The binder covers a largely hydrophobic surface on a putative Fis-like DNA-binding protein from Gammaproteobacteria. This surface is built mostly from helices, with leucine, valine and aromatic side chains interspersed with polar groups. The binder, a 78-residue minibinder, meets it through its second and third helices and a loop.

Target sequence: MNGKLLKVHTKDALDNYFDNLNGQKPGDLYSLVLGQVEEPLFKVVMNYTNGNQSRASQILGINRGTLRKKLKTYSITS

Starting binder sequence: SSELSEEEIDKIIEEITEAAEEAIEEAKEEGYSKETKKFLGAMAGGEIFVEKLKELPFTPEVAAKMWRAFRRVLDSVD

Predicted complex (target, then binder):
Amino acid sequence: MNGKLLKVHTKDALDNYFDNLNGQKPGDLYSLVLGQVEEPLFKVVMNYTNGNQSRASQILGINRGTLRKKLKTYSITS
Amino acid sequence: SSELSEEEIDKIIEEITEAAEEAIEEAKEEGYSKETKKFLGAMAGGEIFVEKLKELPFTPEVAAKMWRAFRRVLDSVD
Repeated sequence: MNGKLLKVHTKDALDNYFDNLNGQKPGDLYSLVLGQVEEPLFKVVMNYTNGNQSRASQILGINRGTLRKKLKTYSITS
Repeated sequence: SSELSEEEIDKIIEEITEAAEEAIEEAKEEGYSKETKKFLGAMAGGEIFVEKLKELPFTPEVAAKMWRAFRRVLDSVD
């Protein structure tokens, strides 16, 4: 999976999505994909701020509660 | 020696956002739902974003700027 073109996987993922719909919504897939971008970004920002969540939330432009929830989701320890 | 110019940063932001916008527009033309359009946009732009984060020495502020521009495109989907 790593290093493959996302464009190709997008097409396959879309085909699999419609073939395997089982109560799941497109919003679930969106959140999964968004997490692939957010996780490495949030790691870099947390490292830069030395674990300071208040400063990290300001840099990212999200509120502190949202940041804390996402850090837990991605298992990023500060 | 490894710092990116503002012109290079702007071109990377444009690459990410245009890829997302192109995928969203193609999905719109195919009649997909809002959530599916957001998913496809996130896939197209997100691949480039993650690749750039791995390859280049972004400051966290620049990475967050790129993230906000990308999010703005995805959040604007109808």

All structures and outcomes here are computed, and none is an experimental measurement. Every mutation is in the binder, and each mutant is compared with the parent, the best design up to that point. The parent changes only when a mutant is predicted to improve on it.

There is reason to expect that L40->I makes binding neither stronger nor weaker. In helix 2, leucine rests against target T10 and L14, while isoleucine keeps only L14. Elsewhere, binder R71 gains a salt bridge to target E38, without evident net benefit.

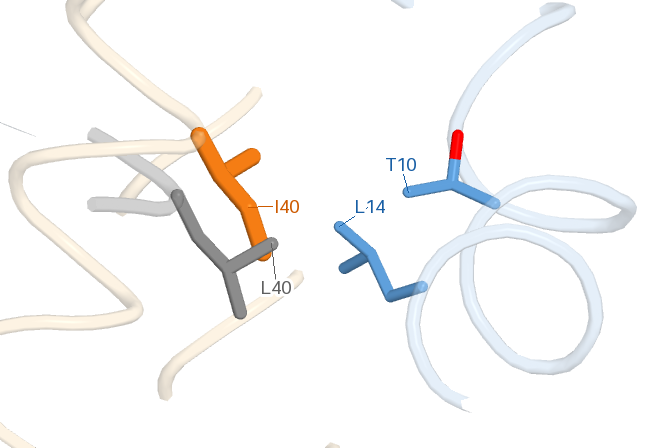
L40->I beside target T10 and L14, with the old side chain in gray, the new one in orange and target residues in blue. Here and below, any dashes link polar atoms that lie close in one sampled model; the discussion ignores those that don't recur across predictions.

Computed against the parent, E35->Y is flat for binding. The helix 2 glutamate touches target P26, and the tyrosine ring extends to G27 and Y30 as well. Covering more surface does not by itself make a better design.

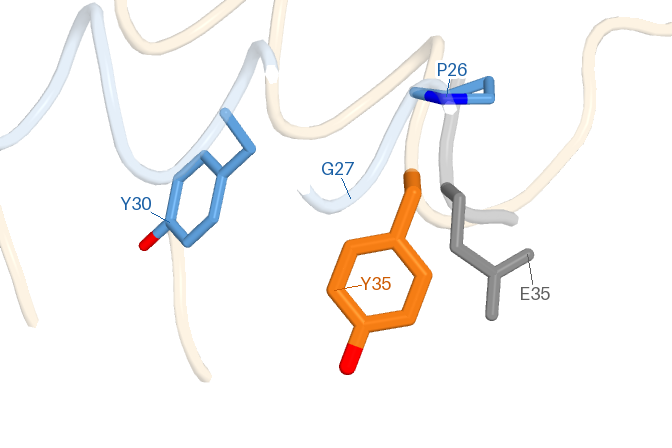
E35->Y with target P26, G27 and Y30.

With K38->R, affinity will probably stay put. Both residues lie against target Y30 from helix 2, and binder R68 picks up a contact with target L60. One long, positively charged side chain seems to serve as well as the other.

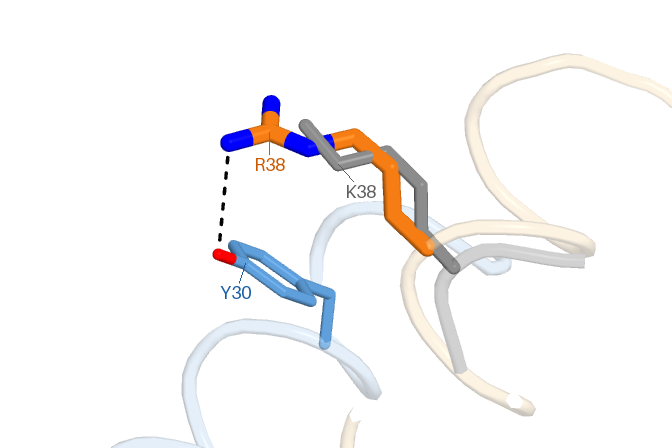
K38->R next to target Y30.

The A42->I mutant is predicted to bind better than the parent. Alanine in helix 2 touches target Y30 and V33, and isoleucine keeps both while reaching L34. The larger nonpolar side chain plausibly fills room that a methyl group leaves empty. This mutant becomes the parent.

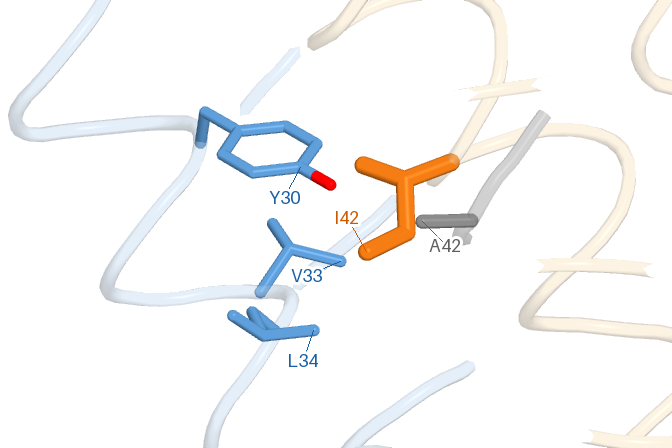
A42->I among target Y30, V33 and L34.

F49->I is expected to weaken binding greatly. The helix 2 phenylalanine sits on target V37, and the mutant cannot be placed reliably on the target. Since isoleucine is also hydrophobic, the ring's reach or flat shape probably matters.

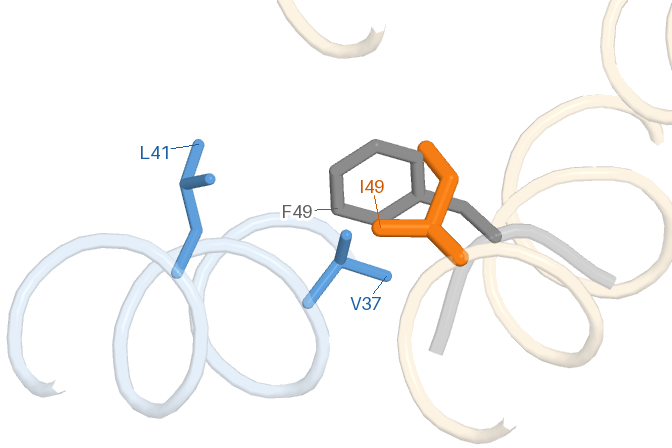
F49->I near target V37 and L41.

For W67->L, the computed outcome is strongly negative for binding. Tryptophan in helix 3 lies against target E38 and L41, whereas leucine yields no dependable complex. A smaller aliphatic side chain may be unable to replace the broad aromatic face.

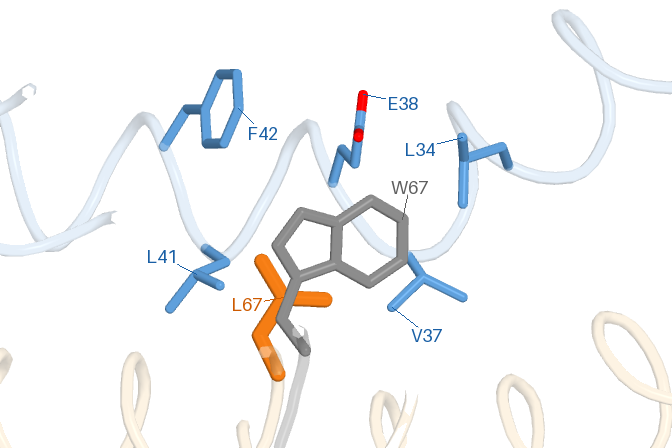
W67->L with target L34, V37, E38, L41 and F42.

With L74->P, affinity will probably fall sharply. Leucine contacts target Y30 from helix 3, and the mutant's placement is uncertain. Proline lacks the amide hydrogen needed for helical hydrogen bonding, so a disturbed helix may matter as much as the lost contact.

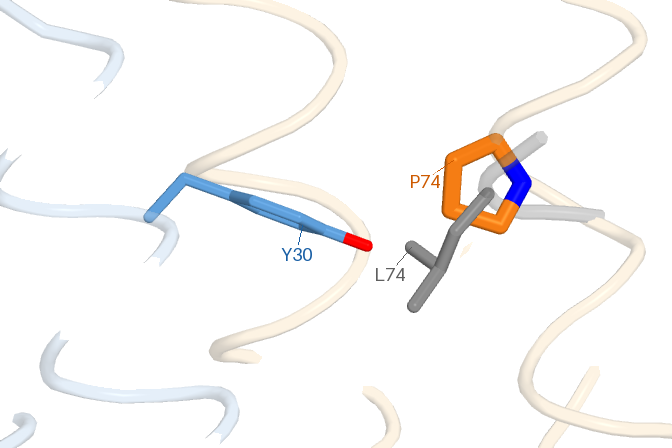
L74->P near target Y30, with the mutant laid onto the parent's pose.

Set against the parent that now carries I42, E35->Y is predicted to be inferior in binding. Glutamate here touches target P26 and G27, but the tyrosine mutant has no trustworthy pose. The contacts do not explain why a previously neutral mutation now costs something, but its effect evidently can depend on the background.

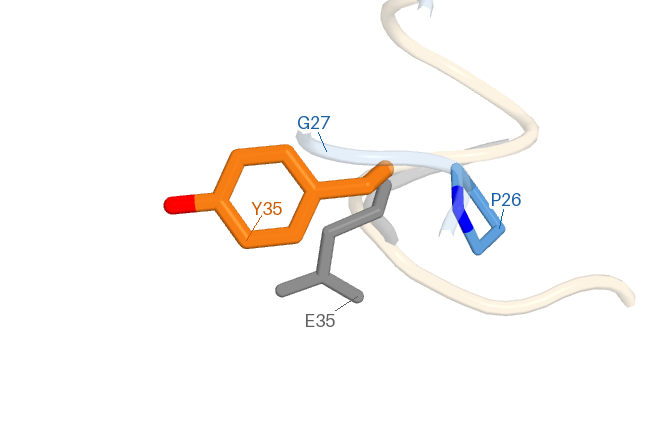
E35->Y near target P26 and G27, with the mutant laid onto the parent's pose.

There is reason to expect that P60->S makes binding much weaker. This helix 3 proline nestles against target V44 and Y48, and with serine the binding mode is unresolved. A small polar residue offers neither proline's nonpolar ring nor its backbone rigidity, and either loss could be responsible.

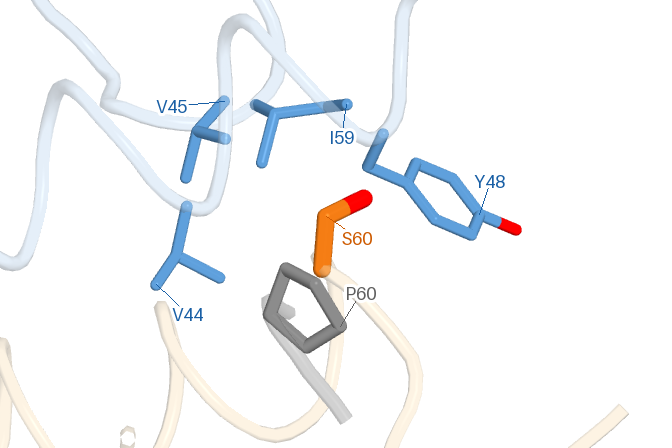
P60->S with target V44, V45, Y48 and I59.

Computed against the parent, G46->R is strongly positive for binding. Glycine in helix 2 only grazes target V37, while arginine lies across V33 and V37. Its aliphatic stem probably covers these valines, and replacing glycine may also steady the helix. The new parent carries A42->I + G46->R.

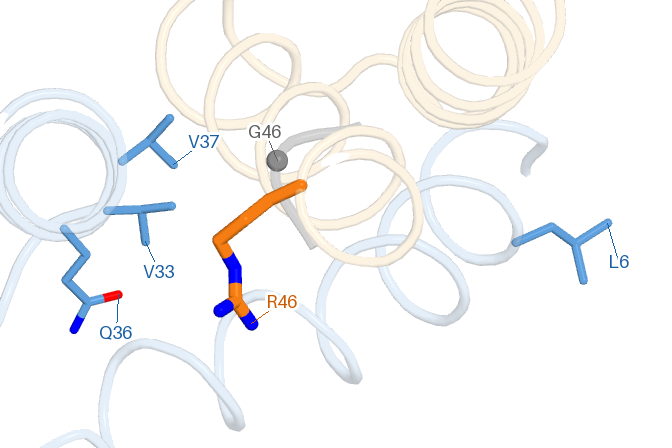
G46->R with target L6, V33, Q36 and V37.

With R68->S, affinity will probably decrease. Arginine in helix 3 leans on target L60, and serine instead forms a hydrogen bond to that residue's backbone. The bond apparently does not repay the loss of the long side chain.

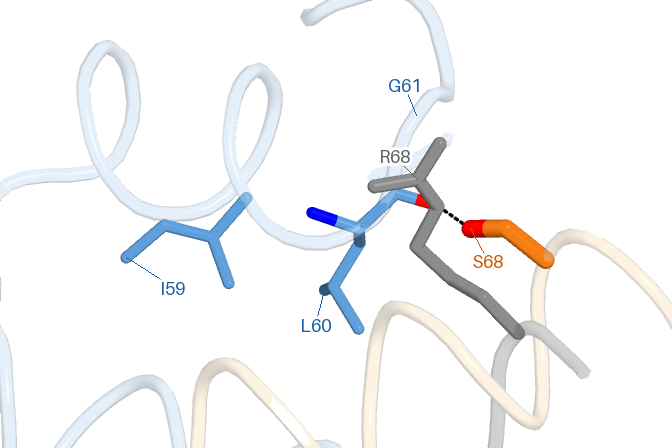
R68->S beside target I59, L60 and G61.

The P60->Y mutant is predicted to bind far less well than the parent. Proline now contacts target V44, V45 and Y48, and tyrosine retains V44 and Y48 but loses V45. Taken with the serine result, this suggests a need for proline's compact shape or backbone constraint, which bulk cannot supply.

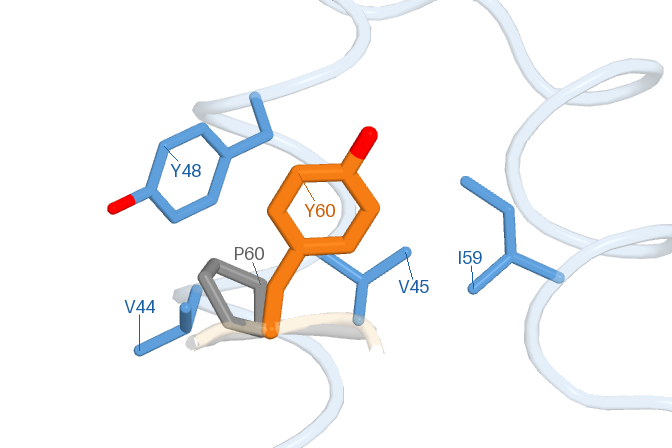
P60->Y with target V44, V45, Y48 and I59, the parent being laid onto the mutant's pose.

F39->D is expected to weaken binding. The helix 2 phenylalanine packs among target F18, L29, Y30 and V33. Aspartate gives up F18 and V33, touches Y17, G27 and L29, and hydrogen-bonds to Y17 and the backbone of G27 and Y30. Nearby contacts shift too, with binder T36 moving from target P26 to Y17. The likely cost is putting a charge where a ring was buried, which the new hydrogen bonds fail to offset.

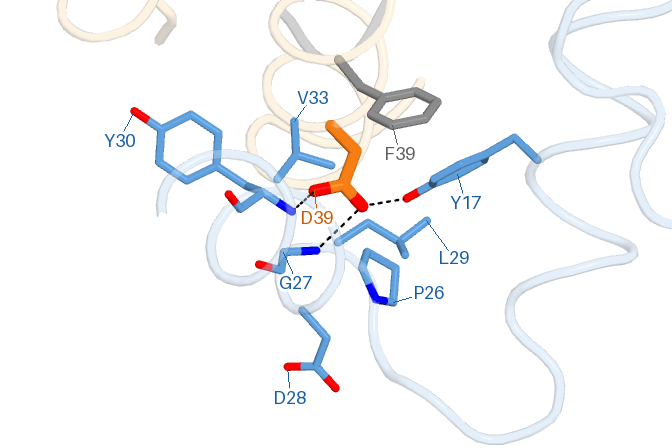
F39->D with target Y17, G27, L29, Y30 and V33.

For L40->A, the computed effect on binding is flat. Alanine still touches target L14, while binder Y32 and M43 gain contacts with target F18 and Y17, respectively. As isoleucine is also tolerated, side-chain size seems to matter little here.

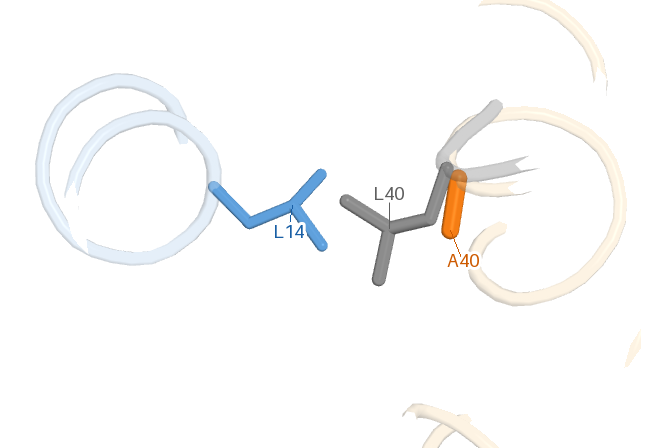
L40->A beside target L14, with the parent laid onto the mutant's pose.

With W67->Y, affinity will probably increase. Tryptophan in this parent contacts target L34, V37, E38 and L41. Tyrosine keeps E38 and L41, exchanges the others for F42 and L60, and hydrogen-bonds to E38. Binder R71 gains a contact with target L34 but nears the like-charged target K70, and binder P60 loses target V45. Unlike leucine, tyrosine preserves an aromatic face, and its hydroxyl suits a carboxylate, which may explain the gain. The mutation is carried forward.

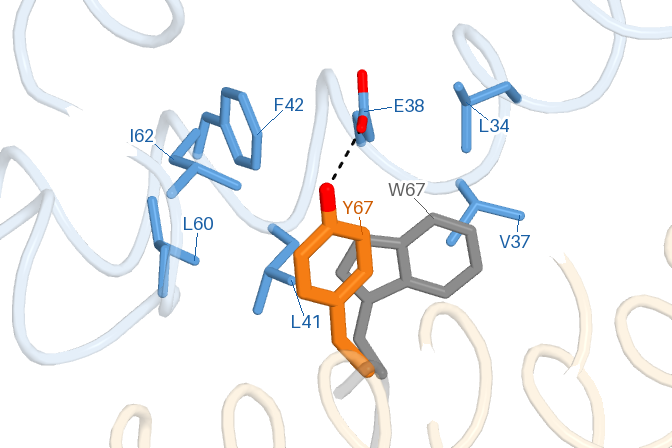
W67->Y among target L34, V37, E38, L41, F42 and L60.

The K54->E mutant is predicted to be indistinguishable from the parent in binding. Neither side chain makes lasting contact with the target from this helix 2 position, which probably explains why charge reversal is tolerated. Binder Y32 loses its contact with target L14 at no evident cost.

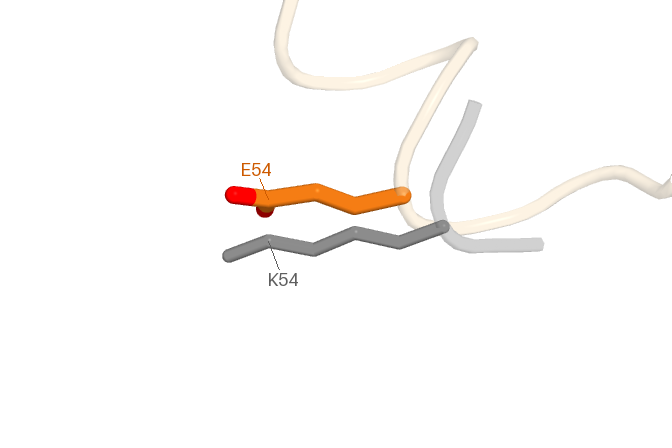
K54->E, with no target residue close enough to be drawn.

There is reason to expect that M43->F leaves binding about as strong as before. Methionine in helix 2 rests on target V33, which phenylalanine only brushes. Binder E30 and L40 gain contacts with target K11 and L14, respectively, but the added ring brings no apparent advantage.

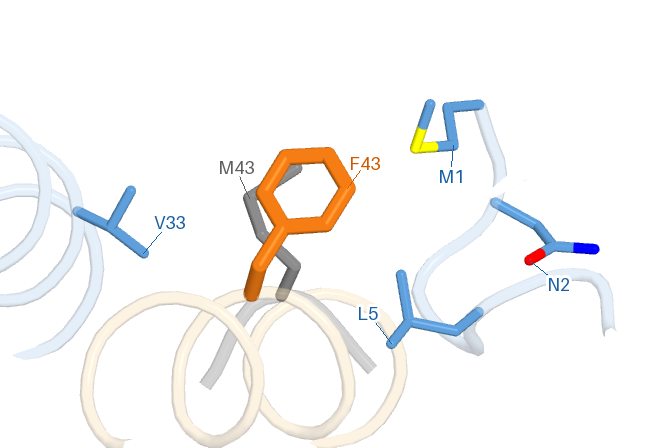
M43->F with target M1, N2, L5 and V33.

The best design overall is A42->I + G46->R + W67->Y. It is predicted to bind far better than the starting design, and its interface is modelled with confidence.

Final binder sequence: SSELSEEEIDKIIEEITEAAEEAIEEAKEEGYSKETKKFLGIMAGREIFVEKLKELPFTPEVAAKMYRAFRRVLDSVD

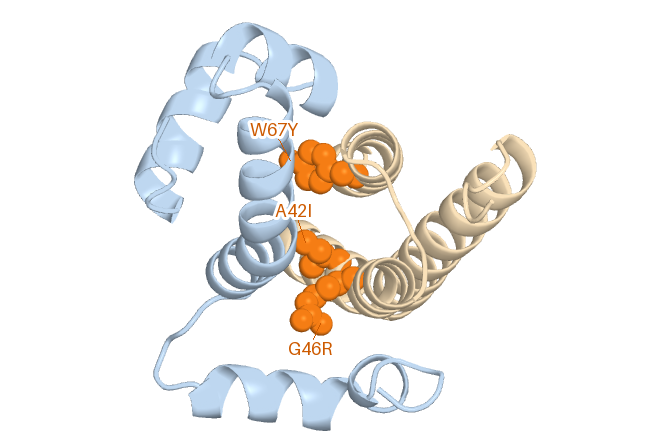
The final complex, with the target in pale blue, the binder in pale orange and the side chains that differ from the start as orange spheres.

The predictions favor a binder whose helix 2 closely covers the target's hydrophobic stretch from L29 to V37. They prefer aromatic rings at binder positions 39 and 49, a branched nonpolar side chain at 42, and the long arginine at 46, which in the final model also hydrogen-bonds to target Q36. In helix 3, they favor proline at 60 against target V44 and Y48, and an aromatic at 67, best a tyrosine that hydrogen-bonds to target E38. Arginine at 68 near target L60 and leucine at 74 on target Y30 are also worth keeping.

Binder positions 38, 40, 43 and 54 tolerate the substitutions tried without predicted gain. The models argue against aspartate at 39, aliphatic replacements for the rings at 49 and 67, serine or tyrosine at 60, serine at 68, proline at 74, and tyrosine at 35 once I42 is present. On this surface, added hydrogen bonds appear to help only when the nonpolar packing around them is preserved.